Q: What is the target, and where does the binder sit?

A: The target is bacterial uS8, a protein of the small ribosomal subunit. The site combines loops, helices and a little strand, with hydrophobic patches among charged side chains.

Q: The target sequence is: MITDPIADMIARINNAIKARKDEVAIPNSKIKEKIAEILKREGYIEDYVISEEDKKGNQATLIIKLKYLGRRNTKPAITKIERVSKPGRRKYVPIDELPYVQKGLGIAILTTNKGIVTDAEARKLRVGGEVICYVW

The starting 66-residue minibinder is: QSESEVLREVYEFLVREFLNADDDDKEVVKHLFRRFARKYGEDSEQVKAYAESFFALVEAYEKAKQ

The two are predicted to dock like this:
């Protein structure tokens, strides 16, 4: 039983980066798909796809293509993803307490009443929310 | 700390890292700058000005290598 599916996603990504893998497969969900979309448009991953043909049970597979930098593609675009709000220890922040991750070099991903967004998007929308994770 | 101050500190850090990095790490710093600029770019005249300055610096460096 996976008690925190978002933490599972994060662990799979961090472990794949440590092993310098090209891709990571994760049981998909709507929230995981939205997180992947943010990671792609913010420049942290190369791409992602949802595979319906490789389902485990009735759950599609999210396949993330990891991004590496430098002349030899040896430096991961993601340094770390850190789980923040967890079952049993949720972290909610109002708009005036939206974080700056790594002094502004990273992002926070939040759930808000206007959707799943980054810290920069939350500031523009003038909303707070629950902090899912930090990425840098 | 104001958003303007945060943006300025990120810019100054990335310029310093670019100048101090070897060629391989310079490509990483350019990526980090593009990511920073994308995060704020369309809605910040401050970041637009930083992007113009940073990529002028990159161009000057690349010409000096030729």
């Amino acid at each position: 039983m996976i008690t925190d599916p978002i933490a599972d996603m994060i662990a799979r990504i961090n472990n794949a980066i440590k092993a310098r893998k090209d891709e990571v497969a994760i049981p998909n969900s709507k929230i995981k798909e939205k997180i992947a979309e943010i990671l792609k448009r913010e420049g942290y991953i190369e791409d992602y796809v949802i595979s319906e043909e490789d389902k485990k049970g009735n759950q599609a597979t999210l396949i993330i293509k990891l991004k590496y930098l430098g002349r030899r593609n040896t430096k991961p675009a993601i340094t770390k993803i850190e789980r923040v709000s967890k079952p049993g220890r949720r972290k909610y922040v109002p708009i005036d307490e939206l974080p700056y991750v790594q002094k502004g070099l990273g992002i926070a991903i939040l759930t808000t009443n206007k959707g799943i967004v980054t810290d920069a998007e939350a500031r523009k929308l003038r909303v707070g929310g629950e902090v899912i994770c930090y990425v840098w | 700390q104001s958003e303007s101050e945060v943006l300025r500190e990120v810019y100054e850090f990335l310029v310093r890292e670019f100048l101090n990095a070897d060629d391989d790490d310079k490509e990483v710093v350019k990526h980090l700058f593009r990511r920073f600029a994308r995060k704020y770019g369309e809605d910040s005249e401050q970041v637009k000005a930083y992007a113009e300055s940073f990529f002028a610096l990159v161009e000057a460096y690349e010409k000096a290598k030729q």

How are its mutations judged?

A: Each trial is compared with the reference, the best design so far. All structures and outcomes here are computed, not measured.

Q: What does Arg35→Lys do in the binder's second helix?

A: Arg35 lies against target Glu42 and Tyr44, hydrogen-bonding to Tyr44 and the Ala77 backbone. Lysine is predicted to impair binding greatly. No reliable pose emerges, but charge alone seems insufficient here.

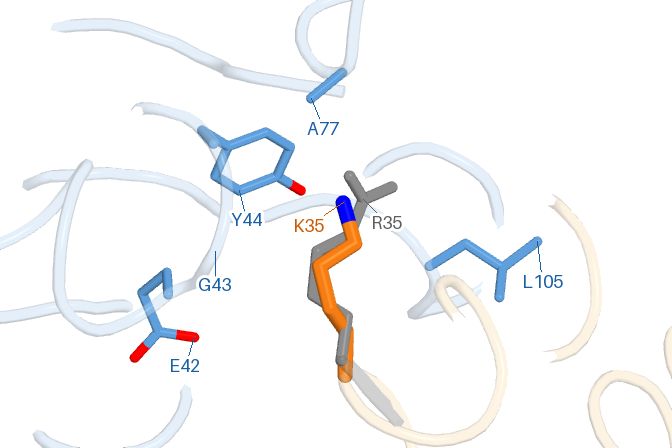
Arg35→Lys, with the old side chain gray, the new one orange, and target residues including Glu42, Tyr44 and Ala77 blue. Throughout, dashed lines are the polar contacts of just the one model drawn; the text goes by what most predictions agree on, which may be fewer bonds.

Q: And Phe13→Asp, in the first helix?

A: Phe13 rests on target Leu105. The mutation is predicted to impair binding. Aspartate only grazes target Lys103, so the loss of hydrophobic cover for Leu105 is the likely cost.

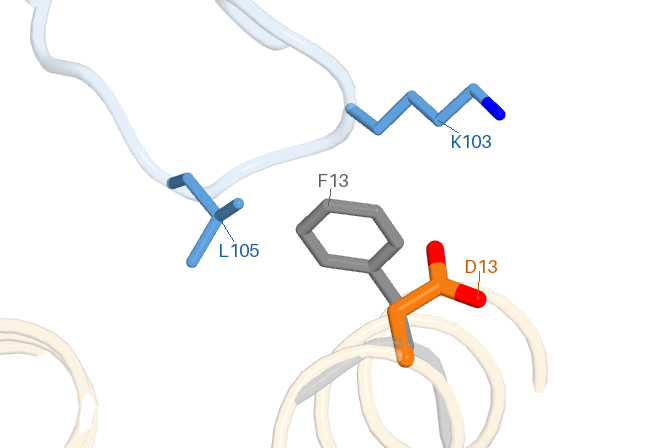
Phe13→Asp near target Lys103 and Leu105.

Q: What about Leu14→Phe next door?

A: Leu14 also touches target Leu105, and phenylalanine is predicted to impair binding severely. The ring keeps that contact, while binder Arg35 gains contact with target Gly43 and loses its hydrogen bond to Tyr44. The extra bulk may shift the interface.

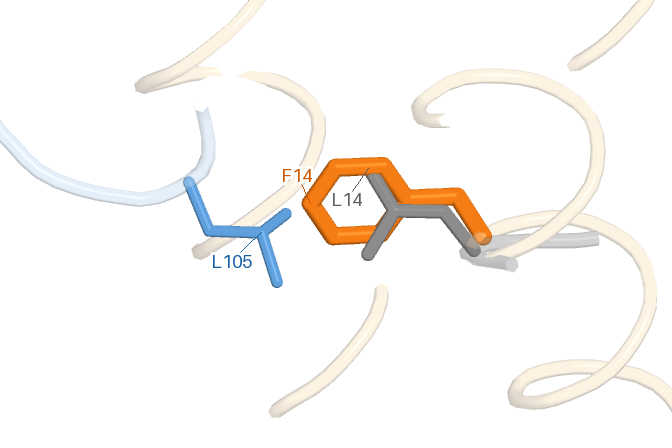
Leu14→Phe beside target Leu105.

Q: How does Tyr40→Val fare in the second helix?

A: Tyr40 only brushes target Tyr100 and Ala120. Valine is predicted to impair binding. Its backbone hydrogen-bonds to target Lys124, and binder His31 and Lys39 gain bonds to the target backbone. However, Lys39 loses its salt bridge to target Asp119 and its contact with Ala120, and binder Asp43 stops packing against Lys124. Tyrosine may help position its neighbors.

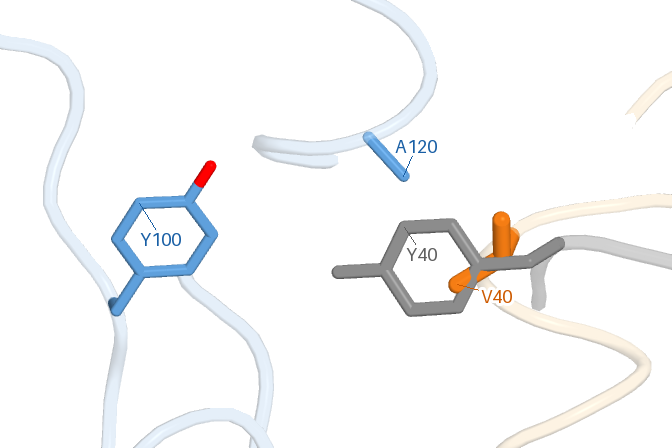
Tyr40→Val near target Tyr100 and Ala120.

Q: And Val28→Ile, earlier in that helix?

A: Val28 sits against target Leu69 and Lys75. Predicted binding is essentially unchanged. Isoleucine touches the same pair, so its extra carbon apparently adds little, and valine stays.

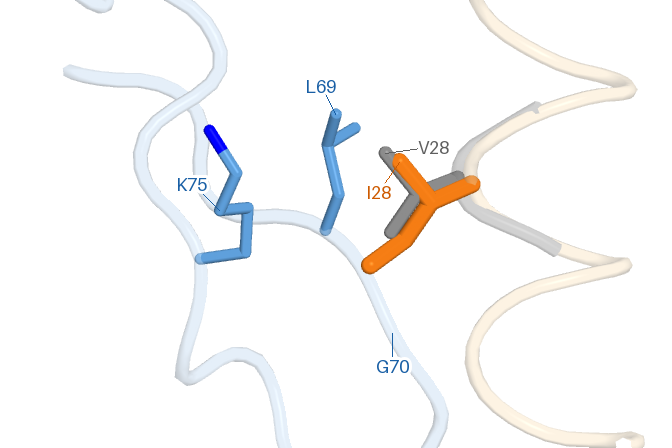
Val28→Ile beside target Leu69 and Lys75.

Q: What happens with Phe13→Tyr?

A: Phe13 covers target Leu105, and tyrosine leaves predicted binding about the same. It preserves that contact, suggesting that the ring matters and the hydroxyl is merely tolerated. Phenylalanine stays.

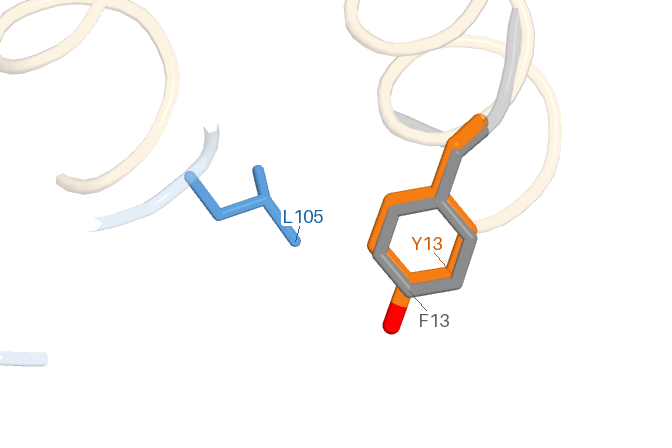
Phe13→Tyr beside target Leu105.

Q: What about Val10→Pro in the first helix?

A: Val10 meets target Gly104 and Leu105. This mutation is predicted to impair binding. Proline retains only Leu105, although binder Glu9 gains a salt bridge to target Lys103 and binder Phe36 reaches Leu105. Lacking a backbone amide hydrogen, proline probably disturbs the helix.

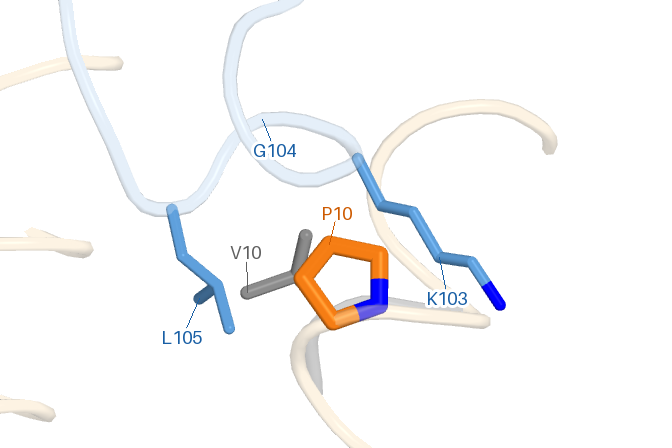
Val10→Pro near target Lys103, Gly104 and Leu105.

Q: And Lys39→Leu in the second helix?

A: Lys39 lies along target Ile107 and Ala120, hydrogen-bonds to the Gly106 backbone and forms a salt bridge with Asp119. Leucine is predicted to impair binding sharply. Its placement is uncertain, but its side chain can supply neither polar interaction, a plausible cause.

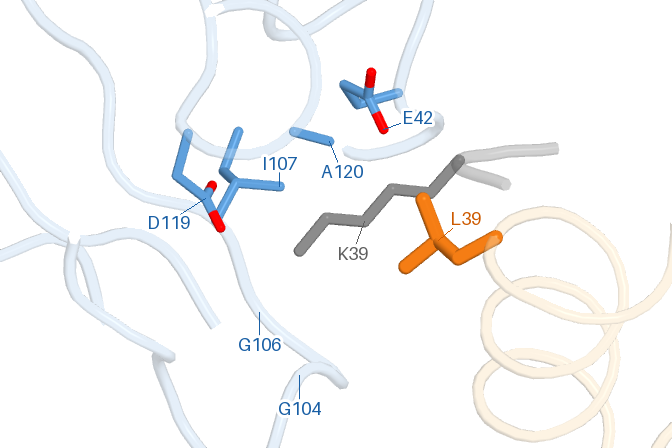
Lys39→Leu among target Gly106, Ile107, Asp119 and Ala120.

Q: What does Leu14→Ala do?

A: Leu14 leans on target Leu105, and shortening it is predicted to impair binding greatly. No dependable pose results. Since phenylalanine also fares badly, the position seems to need something close to leucine's size and shape.

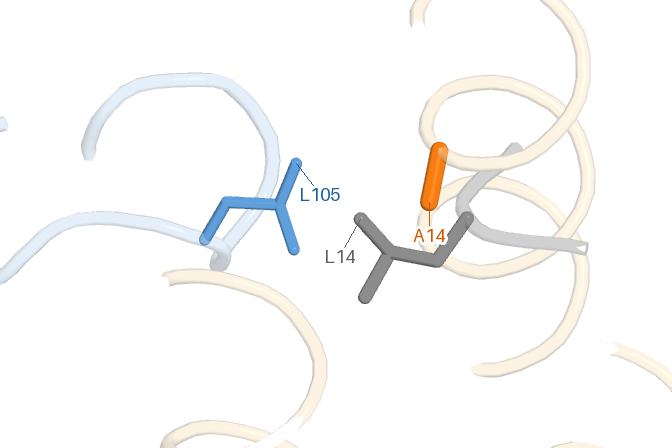
Leu14→Ala beside target Leu105.

Q: How about Glu3→His, early in the first helix?

A: Glu3 makes only glancing contact with target Tyr100 and Arg123. Histidine is predicted to improve binding, and this design becomes the reference. His3 packs against Tyr100 and hydrogen-bonds to it, which likely explains the gain. Binder His31 also picks up a hydrogen bond to the target's Gly43 backbone.

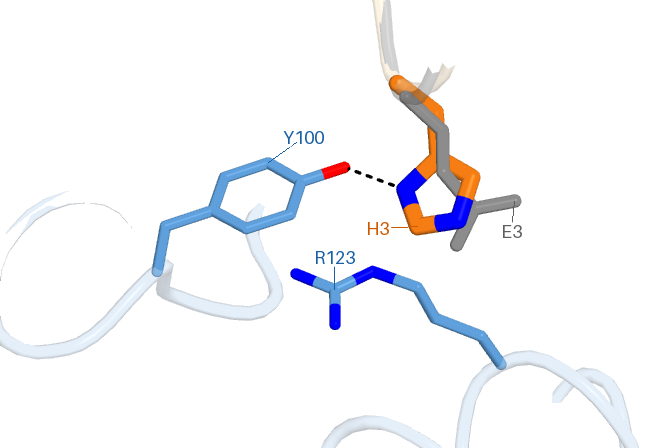
Glu3→His near target Tyr100 and Arg123.

Q: What does Arg35→Ile do to this reference?

A: Here Arg35 touches target Glu42 and Tyr44 and bonds to the Ala77 backbone. The swap is predicted to impair binding severely. Isoleucine keeps only Tyr44. Despite some new packing elsewhere, binder Val10 loses target Leu105 and binder Lys39 loses its bridge to Asp119. Arginine's reach and hydrogen bonding both appear important.

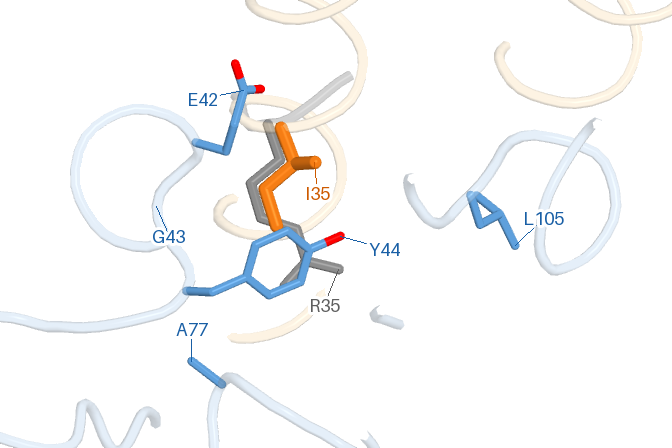
Arg35→Ile near target Glu42, Tyr44 and Ala77.

Q: And Val28→Ile, now with His3 present?

A: Val28 contacts only target Leu69 in this reference. Predicted binding hardly moves, so valine stays. Isoleucine adds contact with target Lys75, but binder Asp24 and Asp25 lose their salt bridges to that lysine, perhaps cancelling any benefit.

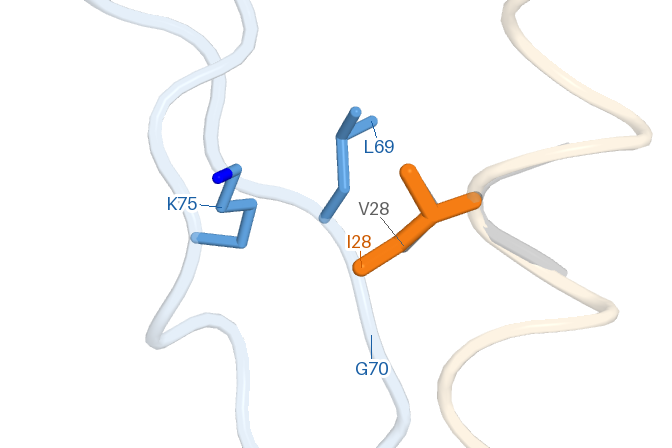
Val28→Ile near target Leu69, Gly70 and Lys75.

Q: What about His3→Met?

A: His3 both packs against target Tyr100 and hydrogen-bonds to it. Methionine is predicted to impair binding. It keeps the packing without the bond, which suggests that the polar interaction contributes.

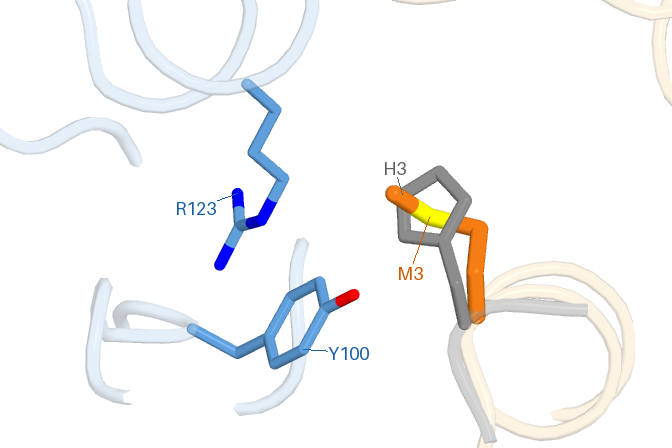
His3→Met near target Tyr100 and Arg123.

Q: How does Arg38→Pro fare in the second helix?

A: Arg38 hydrogen-bonds to the backbone of target Arg41 and Glu42. Proline is predicted to impair binding greatly. It makes no lasting target contact and probably distorts the helix. Binder Arg35 gains a bond to the target's Leu105 backbone, while binder Asp43 loses its packing against target Lys124.

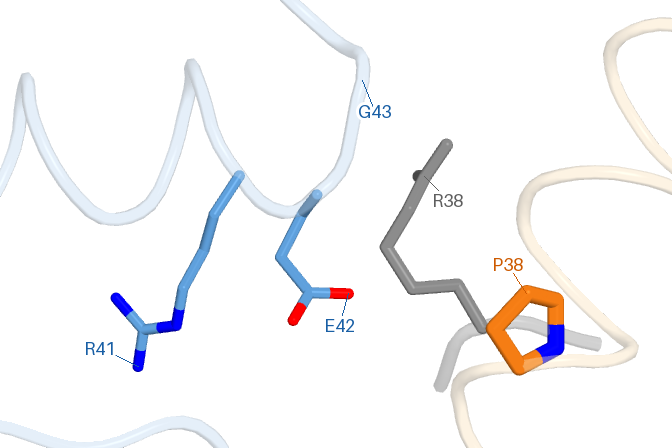
Arg38→Pro near target Arg41, Glu42 and Gly43.

Q: And Arg38→Glu?

A: Replacing the same backbone-binding arginine with glutamate is also predicted to impair binding sharply. Glutamate just skims target Arg41. It suits helices but cannot donate hydrogen bonds to backbone carbonyls, so the missing bonds may underlie both results at this position.

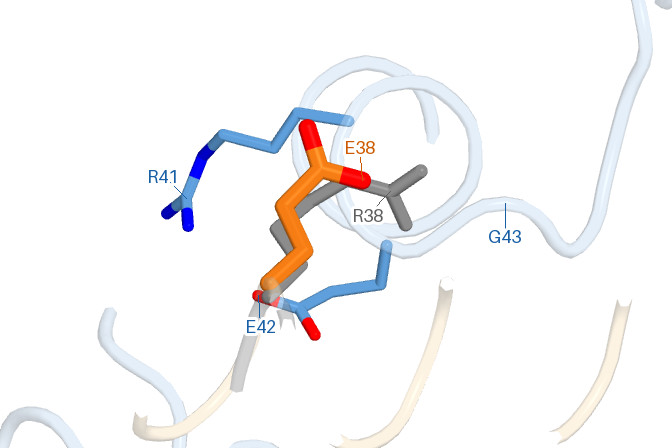
Arg38→Glu near target Arg41, Glu42 and Gly43.

Q: What happens with Lys39→Arg?

A: Lys39 engages target Ile107, Ala120, the Gly106 backbone and the charge of Asp119. Arginine is predicted to improve binding and joins His3 in the reference. It keeps the packing and backbone bond but forms its salt bridge with target Glu42 instead. Its longer reach and broad charged tip probably suit this spot, even though binder Val10 loses contact with target Leu105.

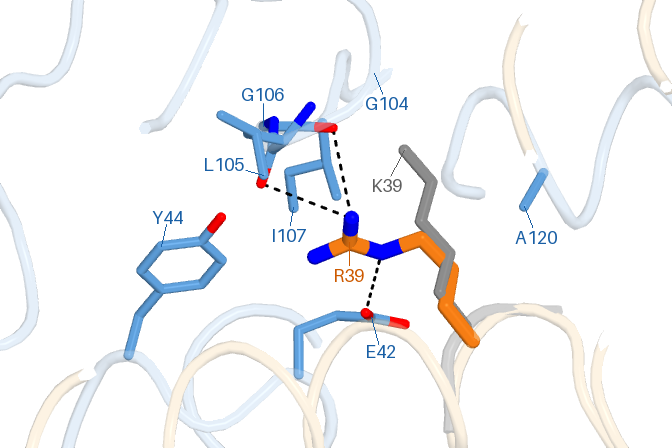
Lys39→Arg among target Glu42, Gly106, Ile107 and Ala120.

Q: What about Val28→Met?

A: Val28 still rests on target Leu69. The mutation is predicted to impair binding. Methionine touches both Leu69 and target Lys75, so the contacts do not explain the decline.

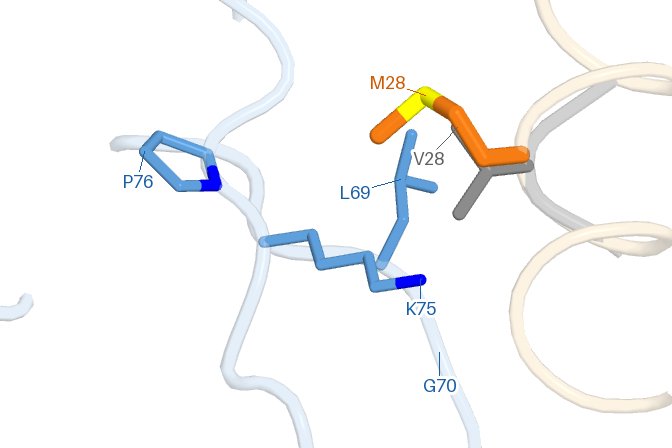
Val28→Met near target Leu69, Lys75 and Pro76.

Q: And Arg35→Ile, with Arg39 in place?

A: Arg35 now spans target Glu42, Gly43 and Tyr44 and bonds to the Ala77 backbone. Isoleucine is again predicted to impair binding, though by a smaller margin. It touches only Glu42 and seems too short and nonpolar to stand in for arginine.

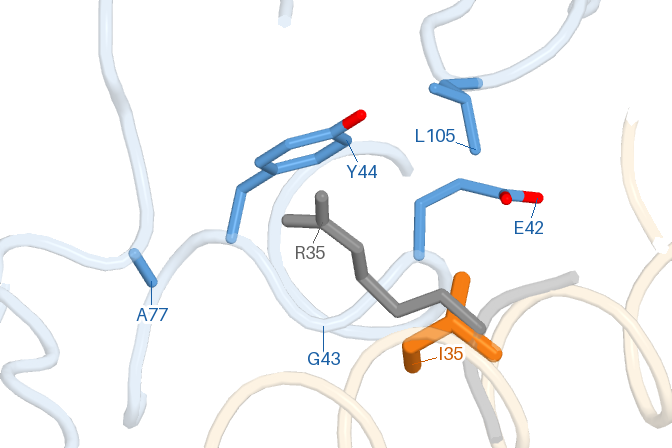
Arg35→Ile near target Glu42, Gly43, Tyr44 and Ala77.

Q: What does His31→Ser do in the second helix?

A: His31 contacts target Leu69 and bonds to the Gly43 backbone. Predicted binding holds roughly level, and histidine stays. Serine keeps only Leu69. Binder Glu27 reaches target Arg71, and binder Arg39 trades contact with target Ala120 for a hydrogen bond to Tyr44, while binder Asp24 and Asp25 lose their bridges to target Lys75. These shifts may offset one another.

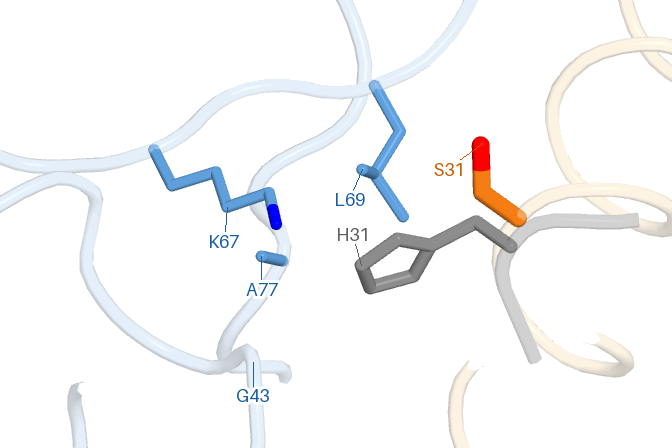
His31→Ser near target Gly43 and Leu69.

Q: Which design comes out best overall?

A: Glu3→His + Lys39→Arg, which is predicted to improve binding greatly over the start and has a confidently modelled interface. Its sequence is: QSHSEVLREVYEFLVREFLNADDDDKEVVKHLFRRFARRYGEDSEQVKAYAESFFALVEAYEKAKQ

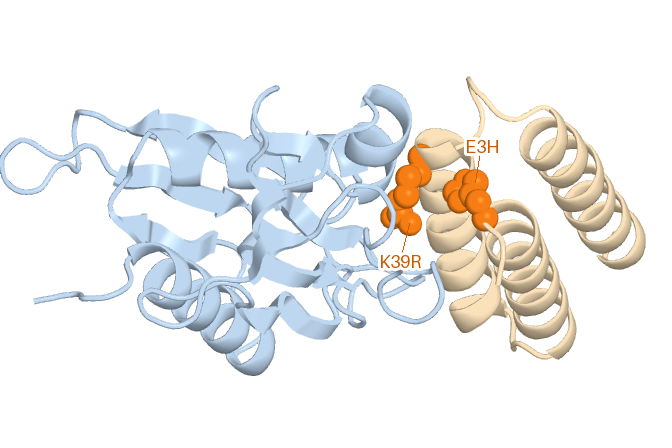
The final complex, with the target pale blue, the binder pale orange, and His3 and Arg39 as orange spheres.

Q: So what does this target want from a binder?

A: The predictions favor arginines at binder positions 35, 38 and 39, where long side chains donate hydrogen bonds to the target backbone and Arg39 also pairs with target Glu42. On the first helix, they favor histidine at 3 against target Tyr100, with an aromatic ring at 13 and leucine at 14 against target Leu105.

Binder Asp23, Asp24, Asp25 and Asp43 form salt bridges to target Arg71, Lys75 and Lys124, though no trial isolates their value. Tyrosine at 13, isoleucine at 28 and serine at 31 appear tolerated.

The predictions argue against proline at helical positions 10 and 38, acids at 13 or 38, resizing Leu14, methionine at 3 or 28, and valine at 40. They also disfavor aliphatic side chains at 35 or 39, and at 35 even lysine is a poor substitute for arginine.